The target is an acetylhydrolase from Mycobacteriaceae.

Target sequence: MYDAVTALTRPLEGLHWQREVVGSVPVERTVSLGANATLIYLHGGAYGLGSAYGYRGVAGRLAEAAWMAAVVPDYSLAPEAVALEEMVEVYTALLAAGMDPQTTVIAGDSAGGGLALALAMTLRDRGIARPAALGLIRPVITSVVSPVSGNFADLPPIVLQSAGEDPLVEKIVGVATDVEHQRSDGLWHDIHLHAGVCAEADLALAELGARLRAHVHGTVGL

Starting binder sequence: MAKGNLSEKEKETLTRVMKVMAKEMGEDVSSEKFKDIFEDFFENYSSDDVKILEKIAEKILNR

In silico complex, binder last:
Amino acid sequence: MYDAVTALTRPLEGLHWQREVVGSVPVERTVSLGANATLIYLHGGAYGLGSAYGYRGVAGRLAEAAWMAAVVPDYSLAPEAVALEEMVEVYTALLAAGMDPQTTVIAGDSAGGGLALALAMTLRDRGIARPAALGLIRPVITSVVSPVSGNFADLPPIVLQSAGEDPLVEKIVGVATDVEHQRSDGLWHDIHLHAGVCAEADLALAELGARLRAHVHGTVGL
Amino acid sequence: MAKGNLSEKEKETLTRVMKVMAKEMGEDVSSEKFKDIFEDFFENYSSDDVKILEKIAEKILNR
């Protein structure tokens, strides 16, 4: 199986994946013994070619850094409202199967970052148990999900990565009450797509993963 | 062709390709500003990767 992201990124050697269906949605997920924490990774658009399979290098490195098992849904690319409902379905199916929301994070890049934010808002509005944190890599606003009309109250903690000046990122930081902003002017937006190829991408994922890990594993055994 | 053995022309091609792809994401990039990143690209992308990525950049430009 091949797409554009397969050429950009390199999956971790030794990390094993399986394809399955959660609810009605195909997902790629890591085969991980003993993992008690879940990273749900909402992949970006990647030049119109993004997929769960293609994002295994990004999601797998993030999950490894966060000490979590990864679930990467193959959600519908359009319309975005369908993708959002598919993600609610995946999240609620995982809860029903025993996923602990307090050891769960939702992450995503670009359009997937926007979807992660929209999902968190939807879970809150529907009274569904929220995840422990969000990991957002240069999130973008989509046409069917408008953070302008959204309420940023009562969202999970957000760890947000960006490069350079970004008015959308600055809006999120100014409105949401629990945001850790990791800004690096030495990286371009979504350098993470080169995971396994350039050290800067790997370091960015490691830093994001360490901060997401703190929201899940840092509360255990105090 | 082994990784990290790109010709000067392949490095020029990869640089152009990465500029196209980064611009699609809203960034103007240069190999001077992002020297360490481009050195990793030159080291870790193969000649076959450059050919695939060039085709992707062409699709972006032809949209």
């Amino acid at each position: 199986m091949y797409d554009a992201v397969t050429a950009l990124t390199r999956p971790l050697e030794g990390l094993h994946w399986q394809r399955e269906v959660v609810g009605s949605v195909p997902v790629e997920r890591t085969v991980s013994l003993g993992a008690n924490a879940t990273l749900i990774y909402l992949h970006g658009g990647a030049y119109g070619l993004g997929s769960a399979y293609g994002y295994r290098g990004v999601a797998g490195r993030l999950a490894e850094a966060a000490w979590m098992a990864a679930v990467v849904p193959d959600y519908s690319l359009a319309p975005e409202a369908v993708a959002l409902e598919e993600m609610v379905e995946v999240y609620t199916a995982l809860l029903a199967a025993g996923m602990d929301p307090q050891t769960t994070v939702i992450a995503g890049d670009s359009a997937g970052g926007g979807l992660a934010l929209a999902l968190a808002m939807t879970l809150r509005d529907r009274g569904i148990a929220r995840p422990a944190a969000l990991g957002l890599i240069r999130p973008v606003i989509t046409s069917v999900v408008s953070p302008v009309s959204g309420n940023f109250a009562d969202l999970p903690p957000i760890v947000l990565q960006s490069a350079g000046e970004d008015p959308l990122v600055e809006k999120i930081v100014g409105v949401a009450t629990d945001v850790e902003h990791q800004r690096s002017d030495g990286l371009w937006h979504d350098i993470h797509l080169h995971a396994g190829v350039c050290a800067e991408a790997d370091l960015a994922l490691a830093e994001l993963g360490a901060r997401l890990r703190a929201h899940v594993h840092g509360t255990v055994g105090l | 062709m082994a990784k990290g053995n790109l010709s000067e022309k392949e490095k020029e091609t990869l640089t152009r390709v990465m500029k196209v792809m980064a611009k699609e994401m809203g960034e103007d990039v240069s190999s001077e500003k992002f020297k360490d990143i481009f050195e990793d690209f030159f080291e870790n992308y193969s000649s076959d990767d450059v050919k695939i990525l060039e085709k992707i950049a062409e699709k972006i430009l032809n949209r």

All structures and all effects of sequence changes described here are inferred from computational predictions, not measured.

## Variant 1: M21W/D40Y

Binder M21 packs against target L8 and Y47, while D40 touches target C198 and hydrogen-bonds to the A199 backbone. The variant scores far below the starting design. No reliable pose emerges, though either bulky aromatic could plausibly crowd its site.

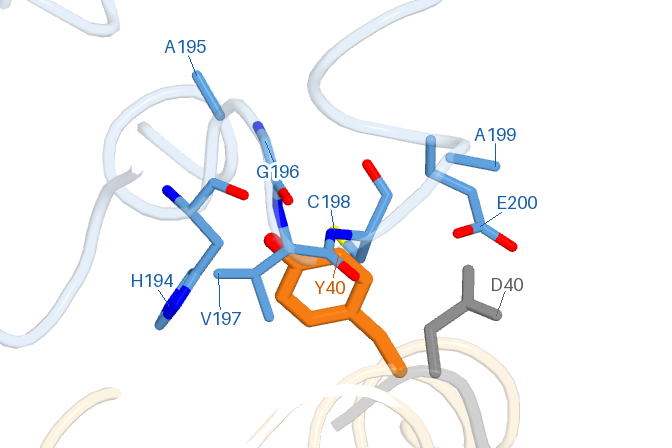
D40Y overlaid on the earlier pose near target C198, A199 and E200, with the old side chain gray, the new one orange and target residues blue. In every panel, a dashed line is a polar contact in that particular model; a bond that most other predictions lack is treated as absent in the text.

## Variant 2: E27D/K33R/Y45L

Binder E27 contacts target W188 and hydrogen-bonds to H189, and K33 has no steady partner. Y45 rests against target L8 and V197, hydrogen-bonding to H194 and the L8 backbone. Predicted affinity decreases sharply, and the binder's placement becomes uncertain. Leucine cannot make tyrosine's side-chain hydrogen bonds, which may contribute.

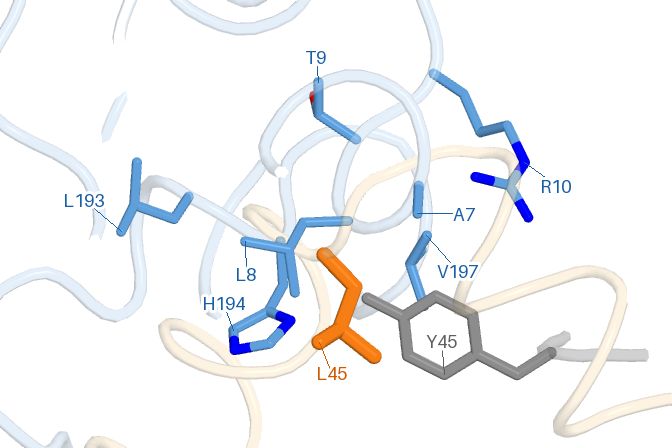
Y45L overlaid on the earlier pose near target L8, H194 and V197.

## Variant 3: F34W/Y45L/I60S

Binder F34 lies against target L187 and W188, Y45 bridges target L8 and H194, and I60 touches target Y47. The combination is computed to be highly unfavorable and yields no dependable complex. Y45L is again a suspect, alongside added bulk at 34 and lost hydrophobic surface at 60.

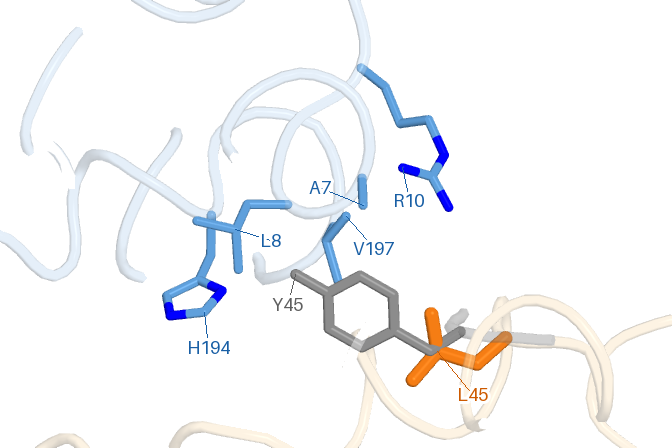
Y45L overlaid on the earlier pose beside target A7, L8 and H194.

## Variant 4: M25G/K33M/F38Y

Binder M25 contacts target Y47 and D190, F38 meets target W188, and K33 lacks a steady contact. The modelled interaction gets much weaker, with no settled pose. Glycine removes a contacting side chain and may loosen the first helix, but its effect is not isolated.

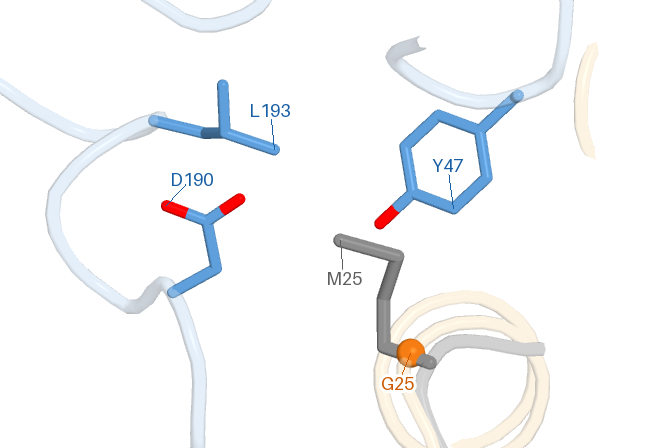
M25G overlaid on the earlier pose near target Y47, D190 and L193.

## Variant 5: F38R/D49P/L53R

Binder F38 touches target W188, D49 forms a salt bridge with target R10, and L53 packs against target A7 and L8. This variant scores far below the starting design and cannot be placed reliably. Charges at hydrophobic contacts and a proline in the third helix are all plausible liabilities.

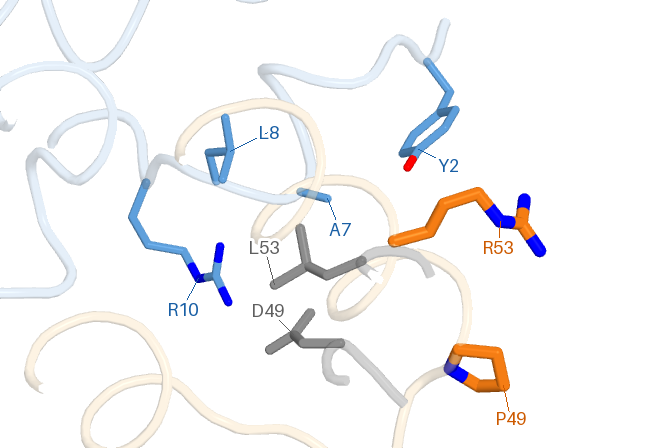
L53R and D49P overlaid on the earlier pose near target A7, L8 and R10.

## Variant 6: A22V/K33R/D49S

Binder A22 sits against target W188, K33 has no regular partner, and D49 pairs with target R10. Predicted affinity decreases steeply, leaving the pose unresolved. Valine may be too large beside the tryptophan, and serine lacks the charge for the salt bridge.

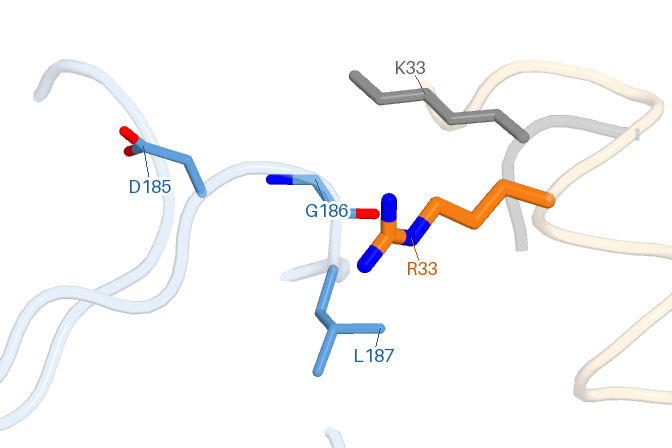
K33R near target D185, G186 and L187.

## Variant 7: M18I/E27D

Binder M18 packs against target H194, and E27 contacts target W188 and H189. The pair is computed to be strongly unfavorable. With no trustworthy pose, it is unclear whether the branched isoleucine or the shorter acid is responsible.

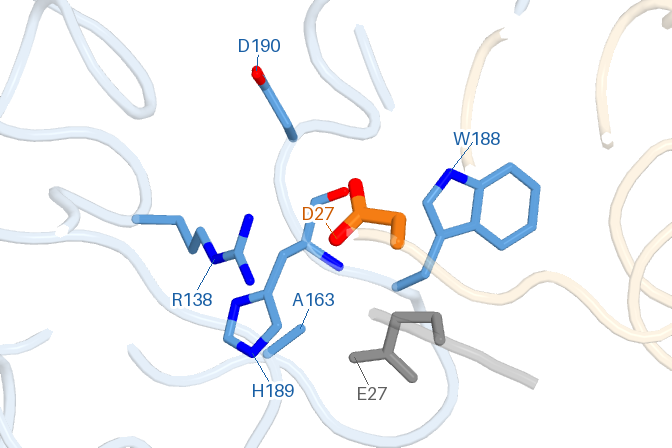
E27D near target W188, H189 and D190.

## Variant 8: M25Q/F34H

Binder M25 lies against target Y47 and D190, and F34 against target L187 and W188. The modelled interaction gets stronger, and this variant becomes the current lead. Q25 only grazes target Y47, H189, D190 and L193, while H34 brushes target G186. Polar side chains may suit these partly polar surroundings, but such light contacts do not explain the gain.

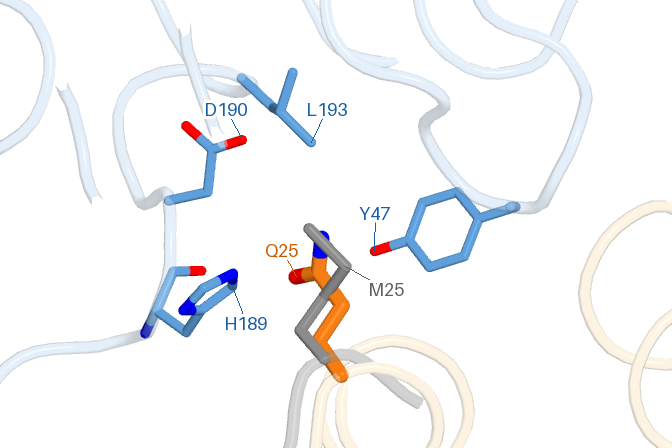
M25Q near target Y47, H189, D190 and L193.

## Variant 9: E24R/E27M/F38M

In the current lead, binder E24 touches target Y47, E27 skims target L187 and H189, and F38 meets target W188. Predicted affinity decreases. R24 still contacts Y47 and M27 packs against W188, while M38 has no steady partner. Losing the aromatic contact or making the binder less acidic could account for the decline.

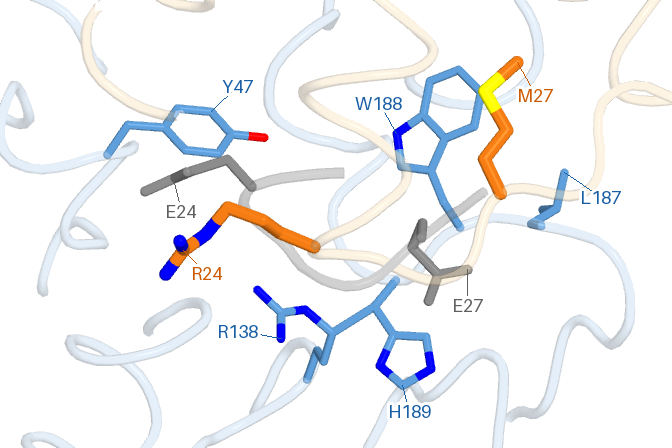
E27M and E24R near target Y47, W188 and H189.

## Variant 10: D40Y/N44Y/D49L

Binder D40 and N44 hydrogen-bond to the target backbone at A199 and V197, respectively, and D49 pairs with target R10. The variant scores far below the current lead and has no well-defined pose. Larger, more hydrophobic side chains probably disrupt these short-range polar interactions.

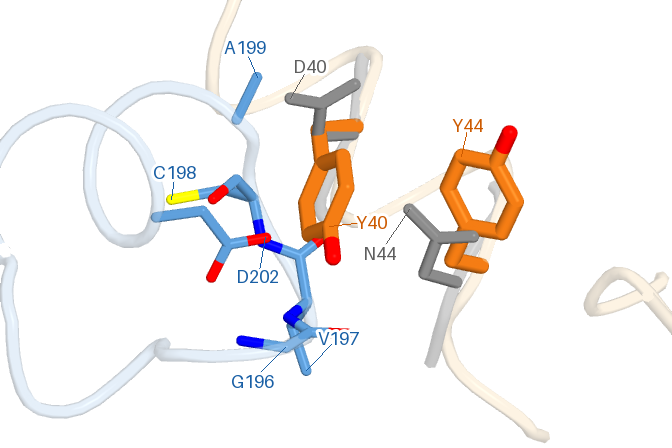
D40Y and N44Y overlaid on the earlier pose near target V197, C198 and A199.

## Variant 11: V29A/S47A/L53I

Binder V29 touches target W188, S47 has no steady contact, and L53 packs against target A7 and L8. Predicted affinity increases, and these replacements join M25Q/F34H in the current lead.

A29 retains W188, I53 retains L8, and binder A47 stays off the interface. Binder Q25 now packs against target W188 and D190, and H34 hydrogen-bonds to the target G186 backbone, while F38 leaves W188. The smaller residue at 29 may let the loop settle, and alanine at 47 may stabilize its helix, but no replacement can be credited alone.

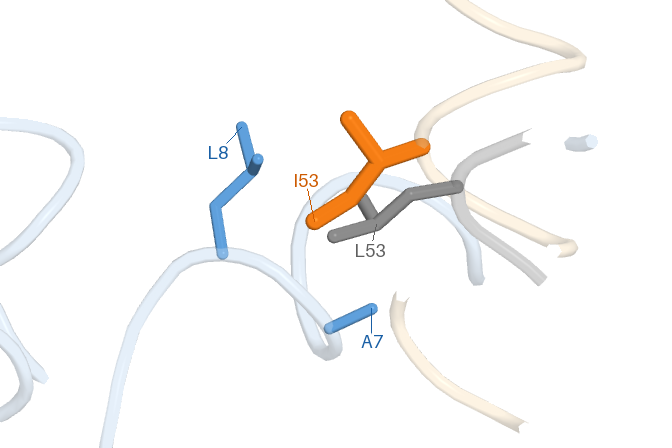
L53I beside target A7 and L8.

## Variant 12: H34L/D36H

Binder H34 hydrogen-bonds to the target G186 backbone and touches W188, while D36 has no steady partner. The modelled interaction gets much weaker. L34 keeps the W188 contact without the hydrogen bond, and H36 remains unengaged. The pose shifts, separating binder Q25 from target W188 and binder E27 from target G186 and L187. Histidine may therefore help position the loop, although D36H could also contribute.

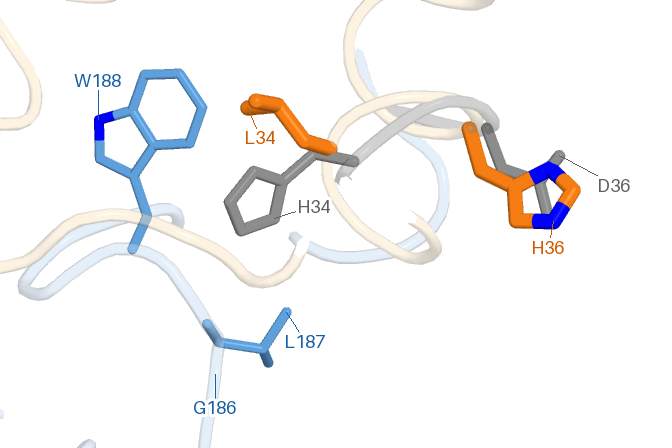
H34L and D36H near target G186, L187 and W188.

## Variant 13: I37Y/Y45F/D49Y

Binder I37 nestles among target W188, I191, C198 and E200. Y45 hydrogen-bonds to target H194 and the L8 backbone, and D49 pairs with target R10. The set is computed to be highly unfavorable, and no reliable pose results. Possible causes are crowding at 37, the missing hydroxyl at 45 and the missing charge at 49.

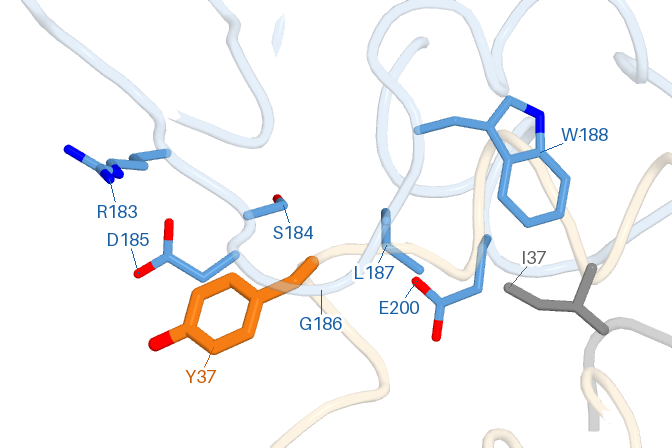
I37Y overlaid on the earlier pose near target L187, W188 and E200.

## Variant 14: Q25K/E27N/F41L

Binder Q25 hydrogen-bonds to target Y47 and the D190 backbone, and E27 lies along target G186 to W188. F41 packs among target W188, H194, V197 and C198. Predicted affinity decreases greatly, and the binding mode is uncertain. Lysine cannot both donate and accept hydrogen bonds as glutamine does, and leucine may underfill the phenylalanine site.

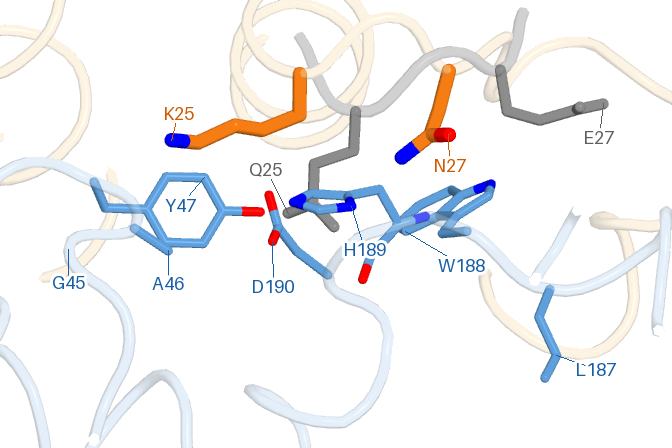
Q25K and E27N near target Y47, W188 and D190.

## Variant 15: F41Y/D49P/K59R

Binder F41 occupies the site between target W188 and V197, D49 pairs with target R10, and K59 touches target L49. The variant scores far below the current lead, without a dependable pose. The added hydroxyl may not fit, while proline removes the salt bridge and may distort the helix.

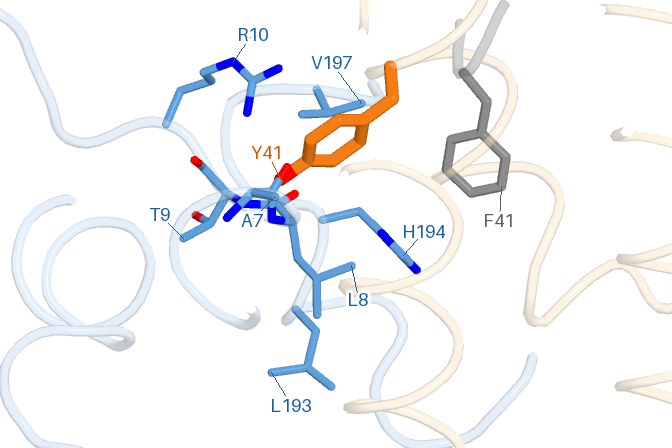
F41Y overlaid on the earlier pose near target L8, H194 and V197.

## Variant 16: E27D/I52T

Binder E27 runs along target G186 to W188, and I52 touches target A4 and A7. Predicted affinity is essentially unchanged, and the current lead is kept. D27 contacts W188 and hydrogen-bonds to target H189, while T52 preserves both of its contacts. Binder Q25 trades target W188 and D190 for hydrogen bonds to R138, so gains and losses may cancel. This tolerance of E27D casts suspicion on its companions in variants 2 and 7, though the background differs.

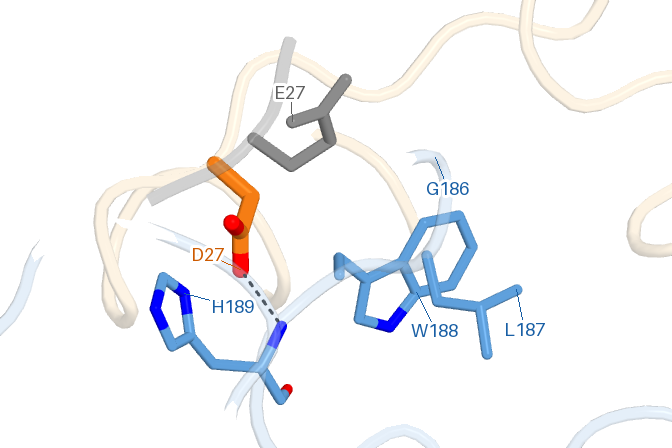
E27D near target L187, W188 and H189.

## Variant 17: F41M/I52L

Binder F41 contacts target W188, H194, V197 and C198, and I52 contacts target A4 and A7. The modelled interaction gets weaker. M41 loses V197 and L52 loses A4, while binder Q25 moves from target W188 and D190 to H189. A flexible methionine probably fills the site less completely than the ring, although I52L may share the cost.

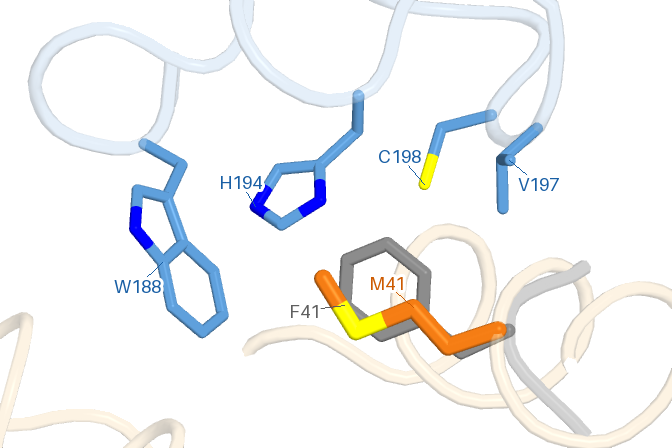
F41M among target W188, H194, V197 and C198.

## What the predictions favor

The best design is variant 11, which carries M25Q/V29A/F34H/S47A/L53I. It scores far above the starting design and has a confidently predicted interface.

Final binder sequence: MAKGNLSEKEKETLTRVMKVMAKEQGEDASSEKHKDIFEDFFENYSADDVKIIEKIAEKILNR

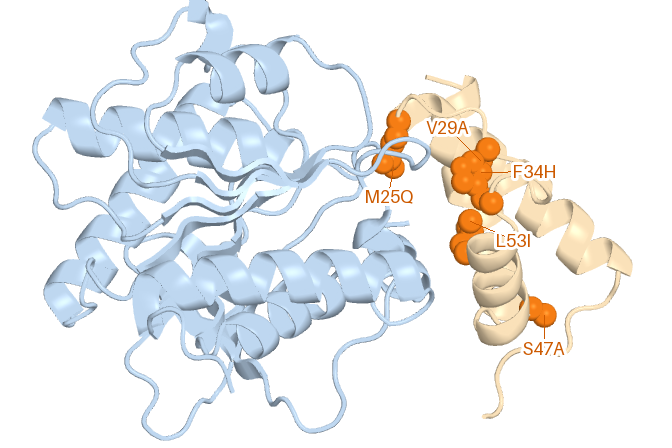
The final complex, with the target pale blue, the binder pale orange and side chains that differ from the start as orange spheres.

The predictions favor surrounding target W188 with small binder residues at 22 and 29, isoleucine at 37 and phenylalanine at 41, which also reaches target H194, V197 and C198. At the edges of this site, they favor binder Q25 and H34, polar residues that hydrogen-bond to target Y47 and the D190 and G186 backbones. Either acid appears acceptable at 27.

Elsewhere, the favored designs keep binder M18 against target H194, D40 and N44 along the target backbone at A199 and V197, Y45 between target L8 and H194, and D49 opposite target R10. Hydrophobic binder residues M21, I53, I56 and I60 cover the patch formed by target A4, L8 and Y47.

Every variant that replaces F41, Y45 or D49 scores lower, as do those putting large aromatics at 21, 37, 40 or 44, or arginine at 38 and 53. The predictions argue against these changes as tested, but because replacements always come in groups, each individual preference remains an inference.